# Tuning a nanobody against a DUF3224 protein

The target is a bacterial DUF3224 domain-containing protein.

Target sequence: MATGKQVGEFSLKATSITLTPGPGGSVLVQGNFEGTSAAFGAILRTATFVSVGAKSGTFSVCAAAYLENGDTLTGNGQGTFESIGRHKWRLQELIDISDGRTFAVEGEIDLAARSWTGKIFERN

Starting nanobody, numbered sequentially like the target: QVQLVESGGGVVQPGRSLRLSCAASGSINSLAVIGWYRQAPGKQRELVASILTVLRKTNYADSVKGRFTISRDNSKNTMYLQMNSLKPEDTAVYYCYAMKYSSGYGIPAPRIDYWGQGTQVTVSS

Here is the predicted structure of the unmutated complex.
Amino acid sequence: MATGKQVGEFSLKATSITLTPGPGGSVLVQGNFEGTSAAFGAILRTATFVSVGAKSGTFSVCAAAYLENGDTLTGNGQGTFESIGRHKWRLQELIDISDGRTFAVEGEIDLAARSWTGKIFERN
Amino acid sequence: QVQLVESGGGVVQPGRSLRLSCAASGSINSLAVIGWYRQAPGKQRELVASILTVLRKTNYADSVKGRFTISRDNSKNTMYLQMNSLKPEDTAVYYCYAMKYSSGYGIPAPRIDYWGQGTQVTVSS
Repeated sequence: MATGKQVGEFSLKATSITLTPGPGGSVLVQGNFEGTSAAFGAILRTATFVSVGAKSGTFSVCAAAYLENGDTLTGNGQGTFESIGRHKWRLQELIDISDGRTFAVEGEIDLAARSWTGKIFERN
Repeated sequence: QVQLVESGGGVVQPGRSLRLSCAASGSINSLAVIGWYRQAPGKQRELVASILTVLRKTNYADSVKGRFTISRDNSKNTMYLQMNSLKPEDTAVYYCYAMKYSSGYGIPAPRIDYWGQGTQVTVSS
């Protein structure tokens, strides 16, 4: 899905997970994640994950980046996830940033590590 | 609020085709998921087909792959399920489904689900 040059990356850990019953015996999953990016400083993400089918789904994310120069950026995005086995998921995302830019993000969640890592690409 | 109304169900013989339609009262461009579920007598409701709209990924239940096709027409706010080579096992009530993330202030993106009333499809001689 990436369409431009890489402008950053991030490495996050889950700080909390909330599970809520959903329709048809499904479970709504919301996670809070925090970590860092060399390009974007400290990063916070809250995401809602919704499974659709056996191995895939969609998610929504609200993000903030606190840059070393003191600037703050916020973002709202949506994307898809798919299982790549062993409780790992590949994620693809489009996110709109408070400064008017839109990025594509390619990532992976690893449940055992409670990690969300990602690469951030330009999107024009 | 999105309202979903299905049409196109009926009784058909095995091997025939039907096309289901689902008209939405609001724009389907804002929905994160659109799709079709079905429920046969005595069974739980199951996913038949879906579109994950952000990246246009389609999903199909294994039992319908190659026979059913989901599509949408954004200009008419309508989604479709083309059902070919129908089998008695496809007999069920088919429900149009949509989901969106709320853009409400405070809680990031709580989900909102919408269901149609269902349309009966019966495949029998």

All structures and binding effects here are computed predictions that experiments would have to confirm.

1. Would V54Y with Y101H make the binder bind any differently from the starting design? Prediction: yes, more weakly. The binder's Val54 (CDR2) rests on target Gln78, while its Tyr101 (CDR3) lies across Thr48, Val50, Thr58, Phe59, Ser60 and Gln78. The variant has no reliable pose. Histidine may cover that patch less well, but either swap could be responsible.

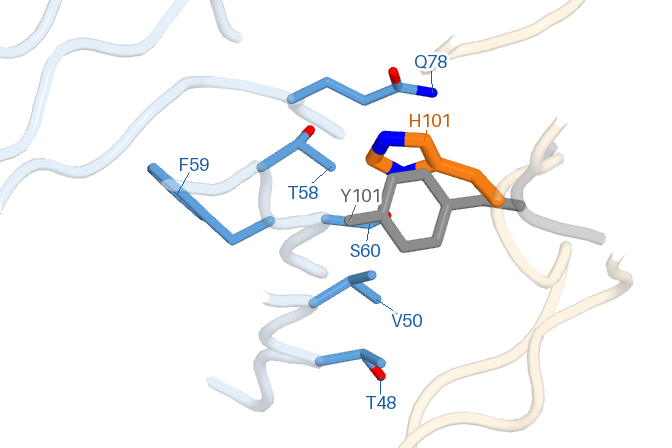
Y101H overlaid on the earlier pose near Thr58, Phe59 and Gln78, with the old side chain gray, the new one orange and target residues blue. Throughout, dashed lines are the polar contacts of just the one model drawn; the description keeps to bonds found in a majority of the models.

2. True or false: V54M alone makes the binder weaker. Prediction: true. A compact valine against target Gln78 becomes a long, flexible methionine, and the complex cannot be placed with confidence. As with tyrosine, the larger side chain may not fit. The starting design remains the running best.

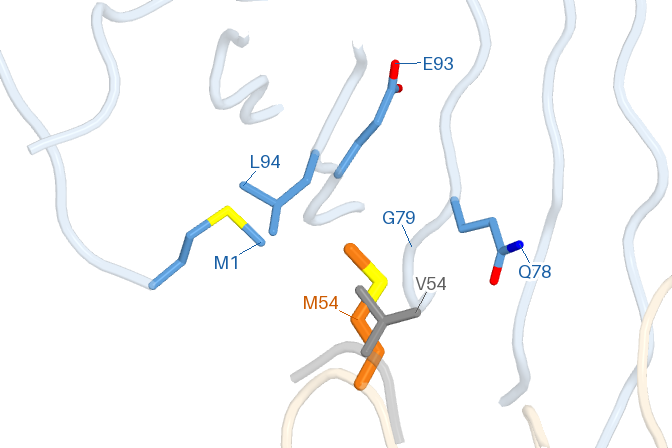
V54M beside target Gln78, Gly79 and Leu94.

3. Should I worry that L52I with I107G might wreck binding? Prediction: no, it should improve. In CDR2, Ile52 keeps leucine's contacts with target Gly57 and Thr80 and trades Val52 for Thr58. In CDR3, Ile107 only grazes target Gln30, and glycine makes no lasting contact. Binder Leu55 also gains target Leu94, while Tyr101 loses Thr48. Both swaps are kept, though their contributions can't be separated here.

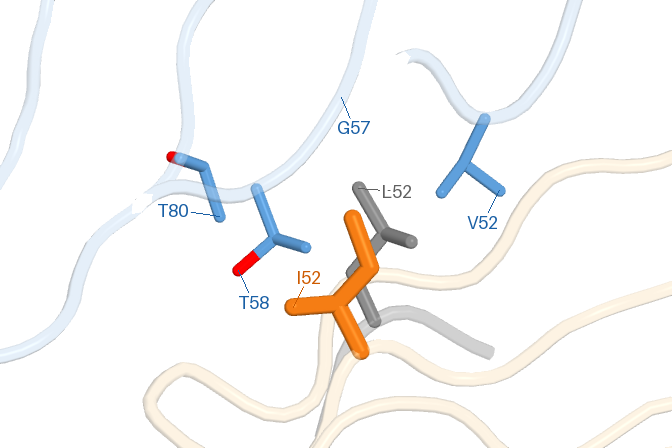
L52I among target Val52, Gly57, Thr58 and Thr80.

4. Does R111H leave binding better or worse than the running best? Prediction: neither, it looks about equal. Arg111 in CDR3 lies against target Leu28 and Val50, and the shorter histidine reaches only Leu28. That suggests the full reach of arginine is dispensable. Arg111 stays.

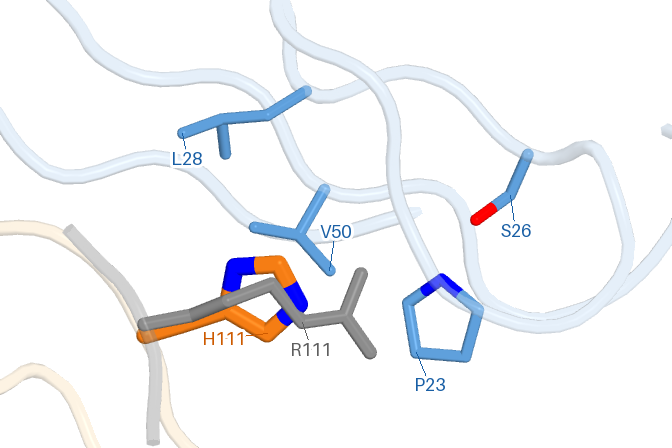
R111H near target Leu28 and Val50.

5. Imagine the running best with V33E and K57R. How would its affinity compare? Prediction: much lower. Val33 in CDR1 touches target Val52, and Lys57 in CDR2 leans on Thr80 and forms a salt bridge with Glu82. No dependable pose emerges for the variant. Arginine keeps the positive charge, so an acid beside the greasy target valine is the likelier culprit, though neither swap is tested alone.

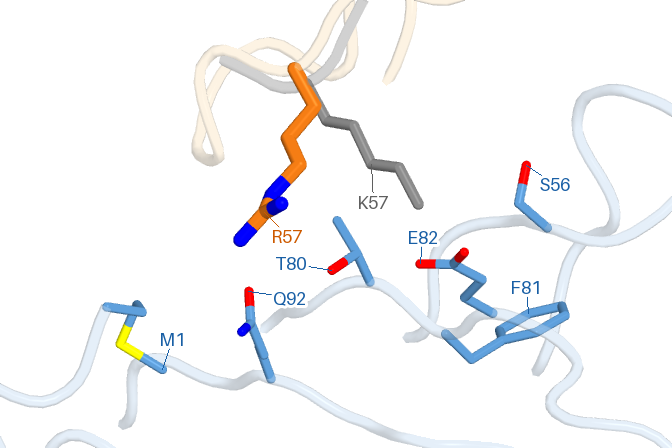
K57R overlaid on the earlier pose near target Thr80 and Glu82.

6. How does P108G change affinity? Prediction: it probably raises it. Pro108 in CDR3 only brushes target Gln30 and Thr48, and glycine holds no contact, but the binder's Ile52 now reaches target Val52. Removing proline's rigid ring may let the loop settle more comfortably. The swap is carried forward.

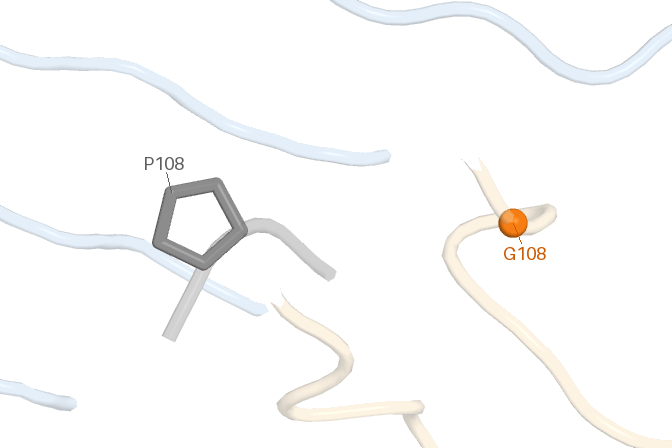
P108G, with the old binder overlaid on the new pose.

7. Would P110E change how well the binder binds? Prediction: no, hardly at all. Pro110 in CDR3 sits against target Leu28, Gln30 and Thr48, and glutamate gives up all three. New contacts from binder Tyr101 to target Val50 and from Arg111 to Pro23 may compensate. The running best is unchanged.

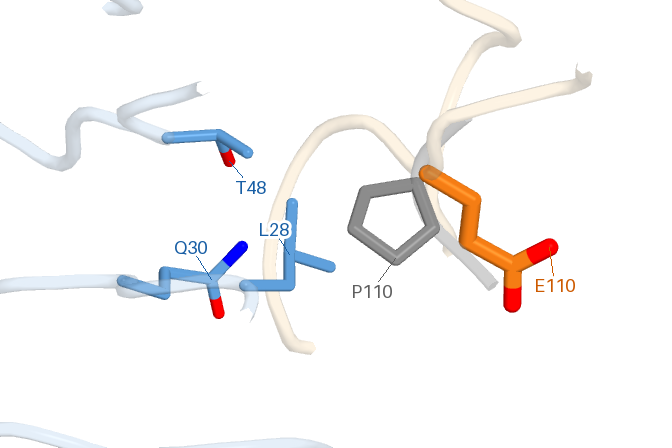
P110E near target Leu28, Gln30 and Thr48.

8. True or false: S50A with Y101W weakens the binder. Prediction: false, it becomes stronger. Binder position 50, in CDR2, just skims target Val52 either way. Trp101 gives up tyrosine's hydrogen bonds to target Thr58, Phe59 and Ser60, but packs against all three, plus Thr48, Val50 and Gln78, and hydrogen-bonds to Gln78. Binder Asn59 also bonds to the target's Val52 backbone. The broader ring plausibly helps, though the swaps come as a pair, and both are kept.

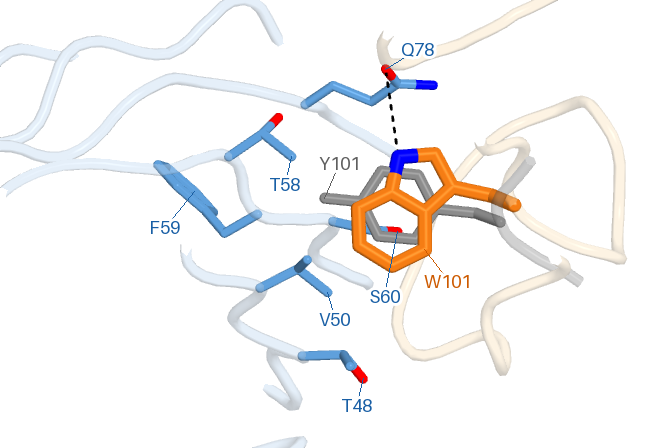
Y101W against target Thr48, Val50, Thr58, Phe59, Ser60 and Gln78.

9. Is there reason to fear that L55A could ruin binding? Prediction: yes, it worsens sharply. Leu55 in CDR2 reaches target Met1, Gln92 and Leu94, whereas alanine touches only Thr80. Its neighbors suffer too: Ile52 loses target Thr80, and Val54 loses Gln78 and Gly79. Despite new contacts elsewhere, leucine's nonpolar bulk seems necessary to anchor this loop, so it stays.

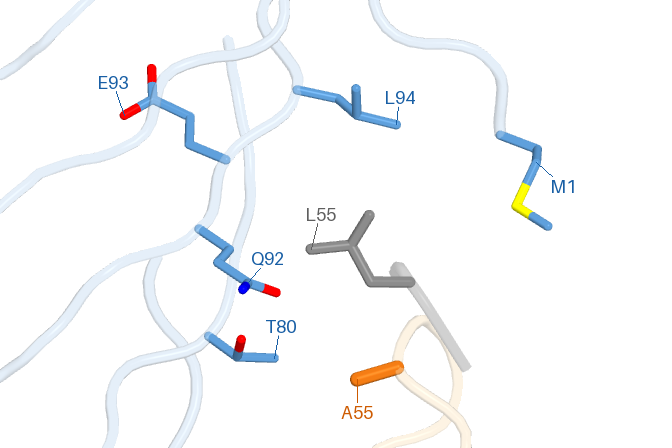
L55A near target Met1, Thr80, Gln92 and Leu94.

10. Is binding better or worse with G107I? Prediction: neither, it is about level. This restores the original CDR3 residue, and neither side chain holds on to the target, although binder Arg111 slips off target Pro23. The result hints that L52I mattered more in trial 3, but the loop has changed since. Gly107 stays.

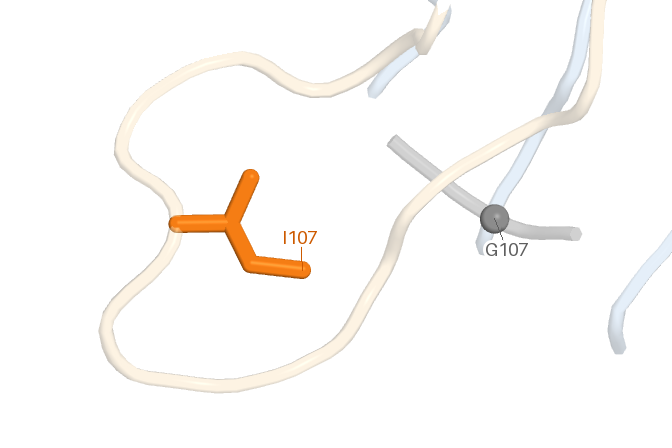
G107I, with the old binder overlaid on the new pose.

11. Picture a version that differs only by W101M. How would its affinity compare? Prediction: far lower. Trp101 spans the target patch from Thr48 and Val50 to Gln78, and with methionine there is no trustworthy pose. A thin, flexible chain presumably cannot replace a broad, flat ring, so tryptophan remains.

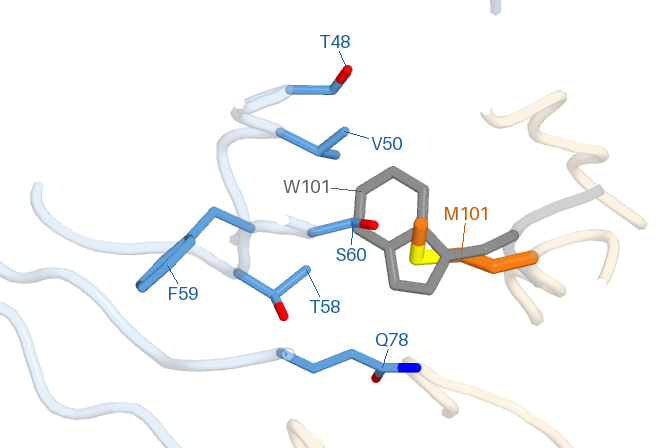
W101M overlaid on the earlier pose near target Val50, Thr58, Phe59 and Gln78.

12. What does T53I do to affinity? Prediction: probably very little. Neither threonine nor isoleucine at this CDR2 position stays in touch with the target, and binder Arg111 loses target Pro23. Extra hydrophobic surface seems to earn nothing without a partner. Thr53 stays.

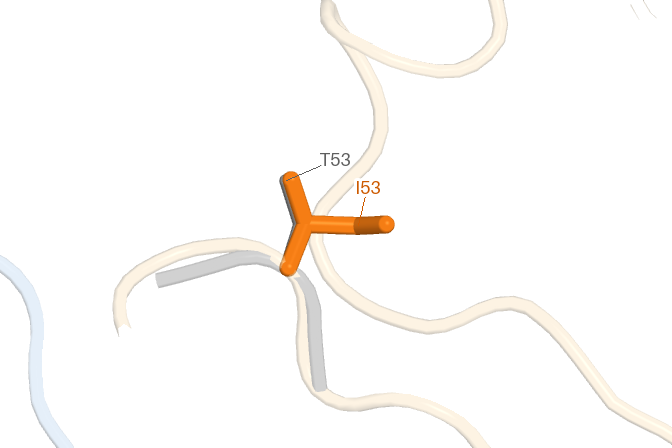
T53I in the binder, with no target residue close enough to show.

13. Would A50N make any difference to binding? Prediction: yes, it is much weaker. The binder's Ala50 scarcely meets target Val52. Asparagine hydrogen-bonds to that residue's backbone, but binder Asn59 loses its own bond there and now touches Gly53. One bond merely replaces another, and the larger polar group may crowd a spot suited to serine or alanine. Ala50 is retained.

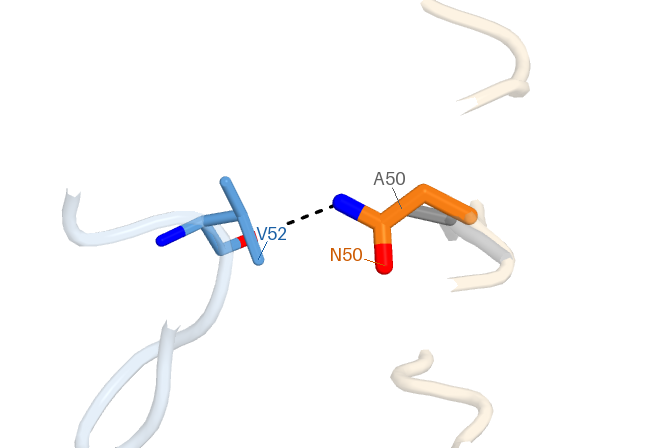
A50N beside target Val52.

14. True or false: I52S with G107D makes the binder weaker. Prediction: true, and by a lot. Ile52 packs against target Val52, Gly57, Thr58 and Thr80, while serine only grazes the two threonines. Asp107, like glycine, has no stable contact. The lost packing is the more obvious explanation, but the added charge may contribute. Neither swap is kept.

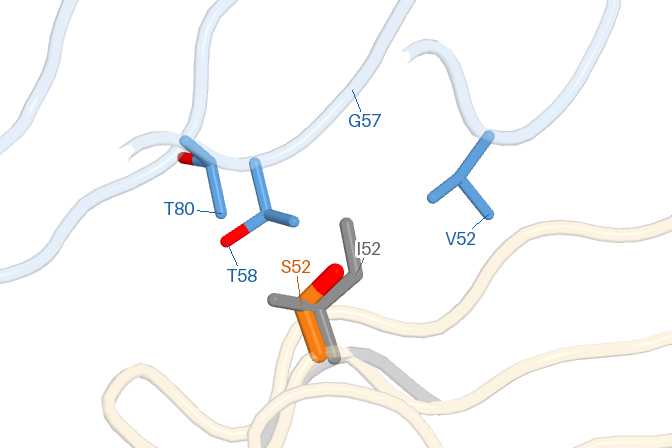
I52S among target Val52, Gly57, Thr58 and Thr80.

15. Should I worry about P110E damaging the current running best? Prediction: no, it should enhance binding. Unlike in trial 7, Pro110 now has no steady contact to lose, and glutamate makes none. Elsewhere, framework Leu47 gains target Gly53, Leu55 gains Thr80 and Tyr105 gains Asn76, while Val54 loses Leu94. The benefit looks indirect and dependent on context, perhaps through the shape of CDR3. Glu110 is carried forward.

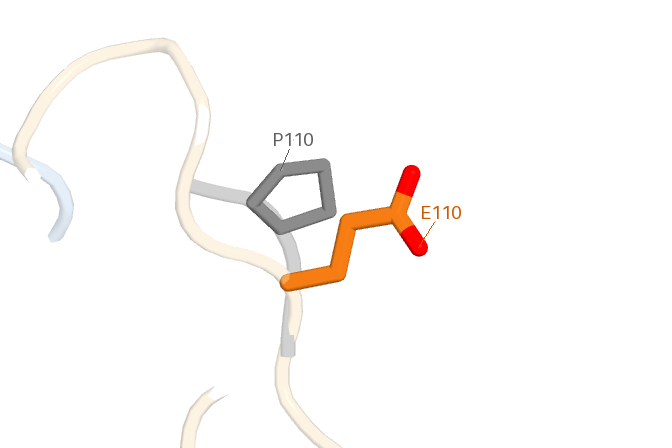
P110E in the binder, with no target residue close enough to show.

16. Does I52W leave binding better or worse? Prediction: worse. Tryptophan touches the same target residues as isoleucine: Val52, Gly57, Thr58 and Thr80. But binder Val54 comes away from target Gln78 and Gly79, and Lys57 trades packing on Thr80 for a hydrogen bond. The big ring seems to displace its neighbors, so Ile52 stays.

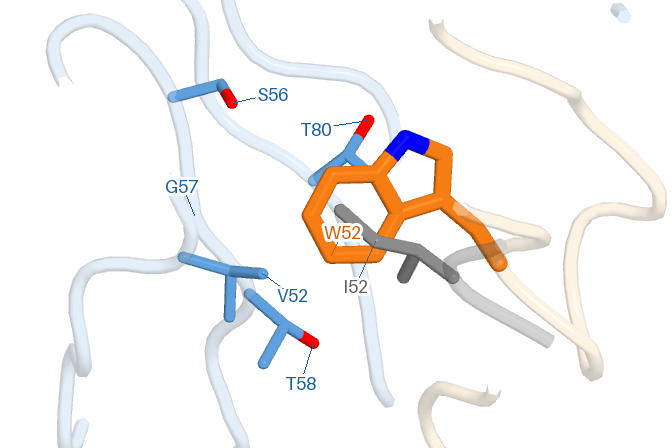
I52W among target Val52, Gly57, Thr58 and Thr80.

17. Suppose the running best carried V33A and I52F. How would its affinity compare? Prediction: lower. Ala33 loses most of valine's contact with target Val52. Phe52 keeps isoleucine's partners and adds Ser56, but binder Leu55 lets go of Thr80. Too little bulk at one position, too much at the other, or both could explain it. Neither swap is adopted.

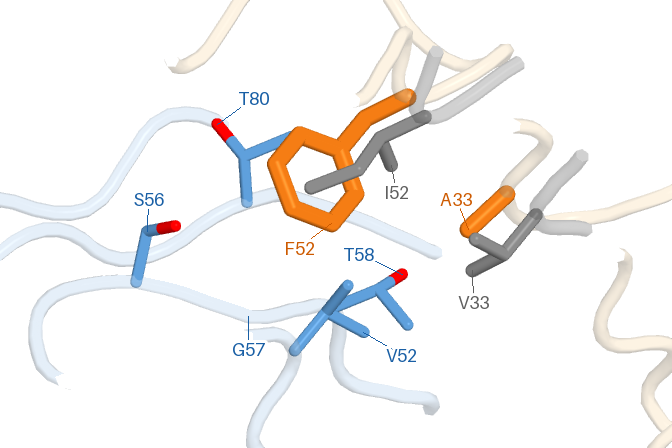
I52F and V33A near target Val52, Ser56, Thr58 and Thr80.

18. How do I52N and Y105T together change affinity? Prediction: they probably lower it greatly. Asn52 hydrogen-bonds to target Thr58 and still touches Thr80, but loses Val52 and Gly57. In CDR3, Tyr105 rests on target Asn76 and Gly77, contacts that threonine fails to hold, and binder Gly106 loses its backbone bond to Thr48. Both swaps shed packing, so either could drive the decline.

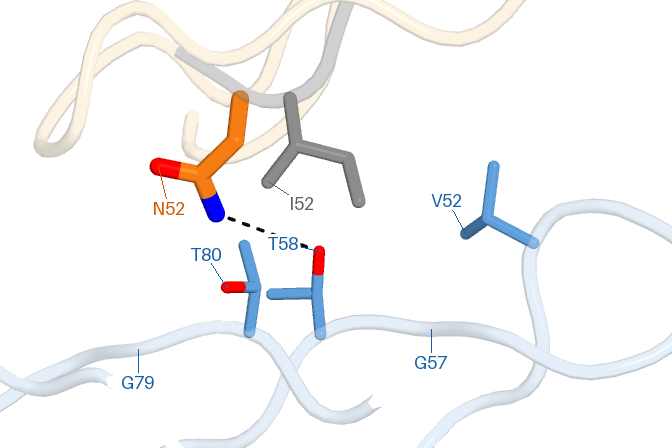
I52N among target Val52, Gly57, Thr58 and Thr80.

The best design overall comes from trial 15 and carries S50A, L52I, Y101W, I107G, P108G and P110E. It has a confidently modelled interface and is predicted to bind far better than the starting nanobody.

Final sequence: QVQLVESGGGVVQPGRSLRLSCAASGSINSLAVIGWYRQAPGKQRELVAAIITVLRKTNYADSVKGRFTISRDNSKNTMYLQMNSLKPEDTAVYYCYAMKWSSGYGGGAERIDYWGQGTQVTVSS

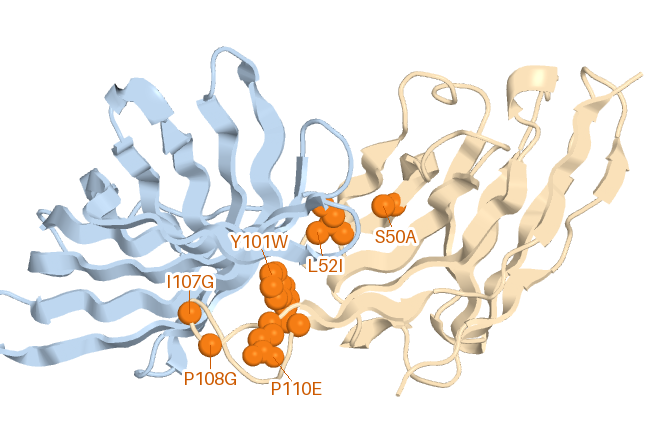
The final complex, with the target pale blue, the binder pale orange and the changed side chains as orange spheres.

So what does this target want from a binder? The predictions favor close, mostly nonpolar packing across its strands. Binder position 101 does best with a broad aromatic ring over target Thr48, Val50, Thr58 to Ser60 and Gln78. In CDR2, they favor a medium branched side chain at 52, a compact valine at 54, and leucine at 55 reaching target Met1, Gln92 and Leu94.

Around that core, the favored design keeps binder Val33 and a small residue at 50 beside target Val52, Lys57 paired with target Glu82, and Tyr105 on target Asn76 and Gly77. It also sheds the CDR3 prolines at 108 and 110, and its Gly106 and Gly107 make backbone hydrogen bonds to target Thr48, Ser60 and Gln30. Binder positions 53, 107 and 111 tolerate the single swaps tried.

The predictions argue against shrinking binder residues 55 or 101, enlarging 50 or 54, and putting a bulky ring at 52. Polar residues at 52 and an acid at 33 also look risky, though these appear only in paired swaps.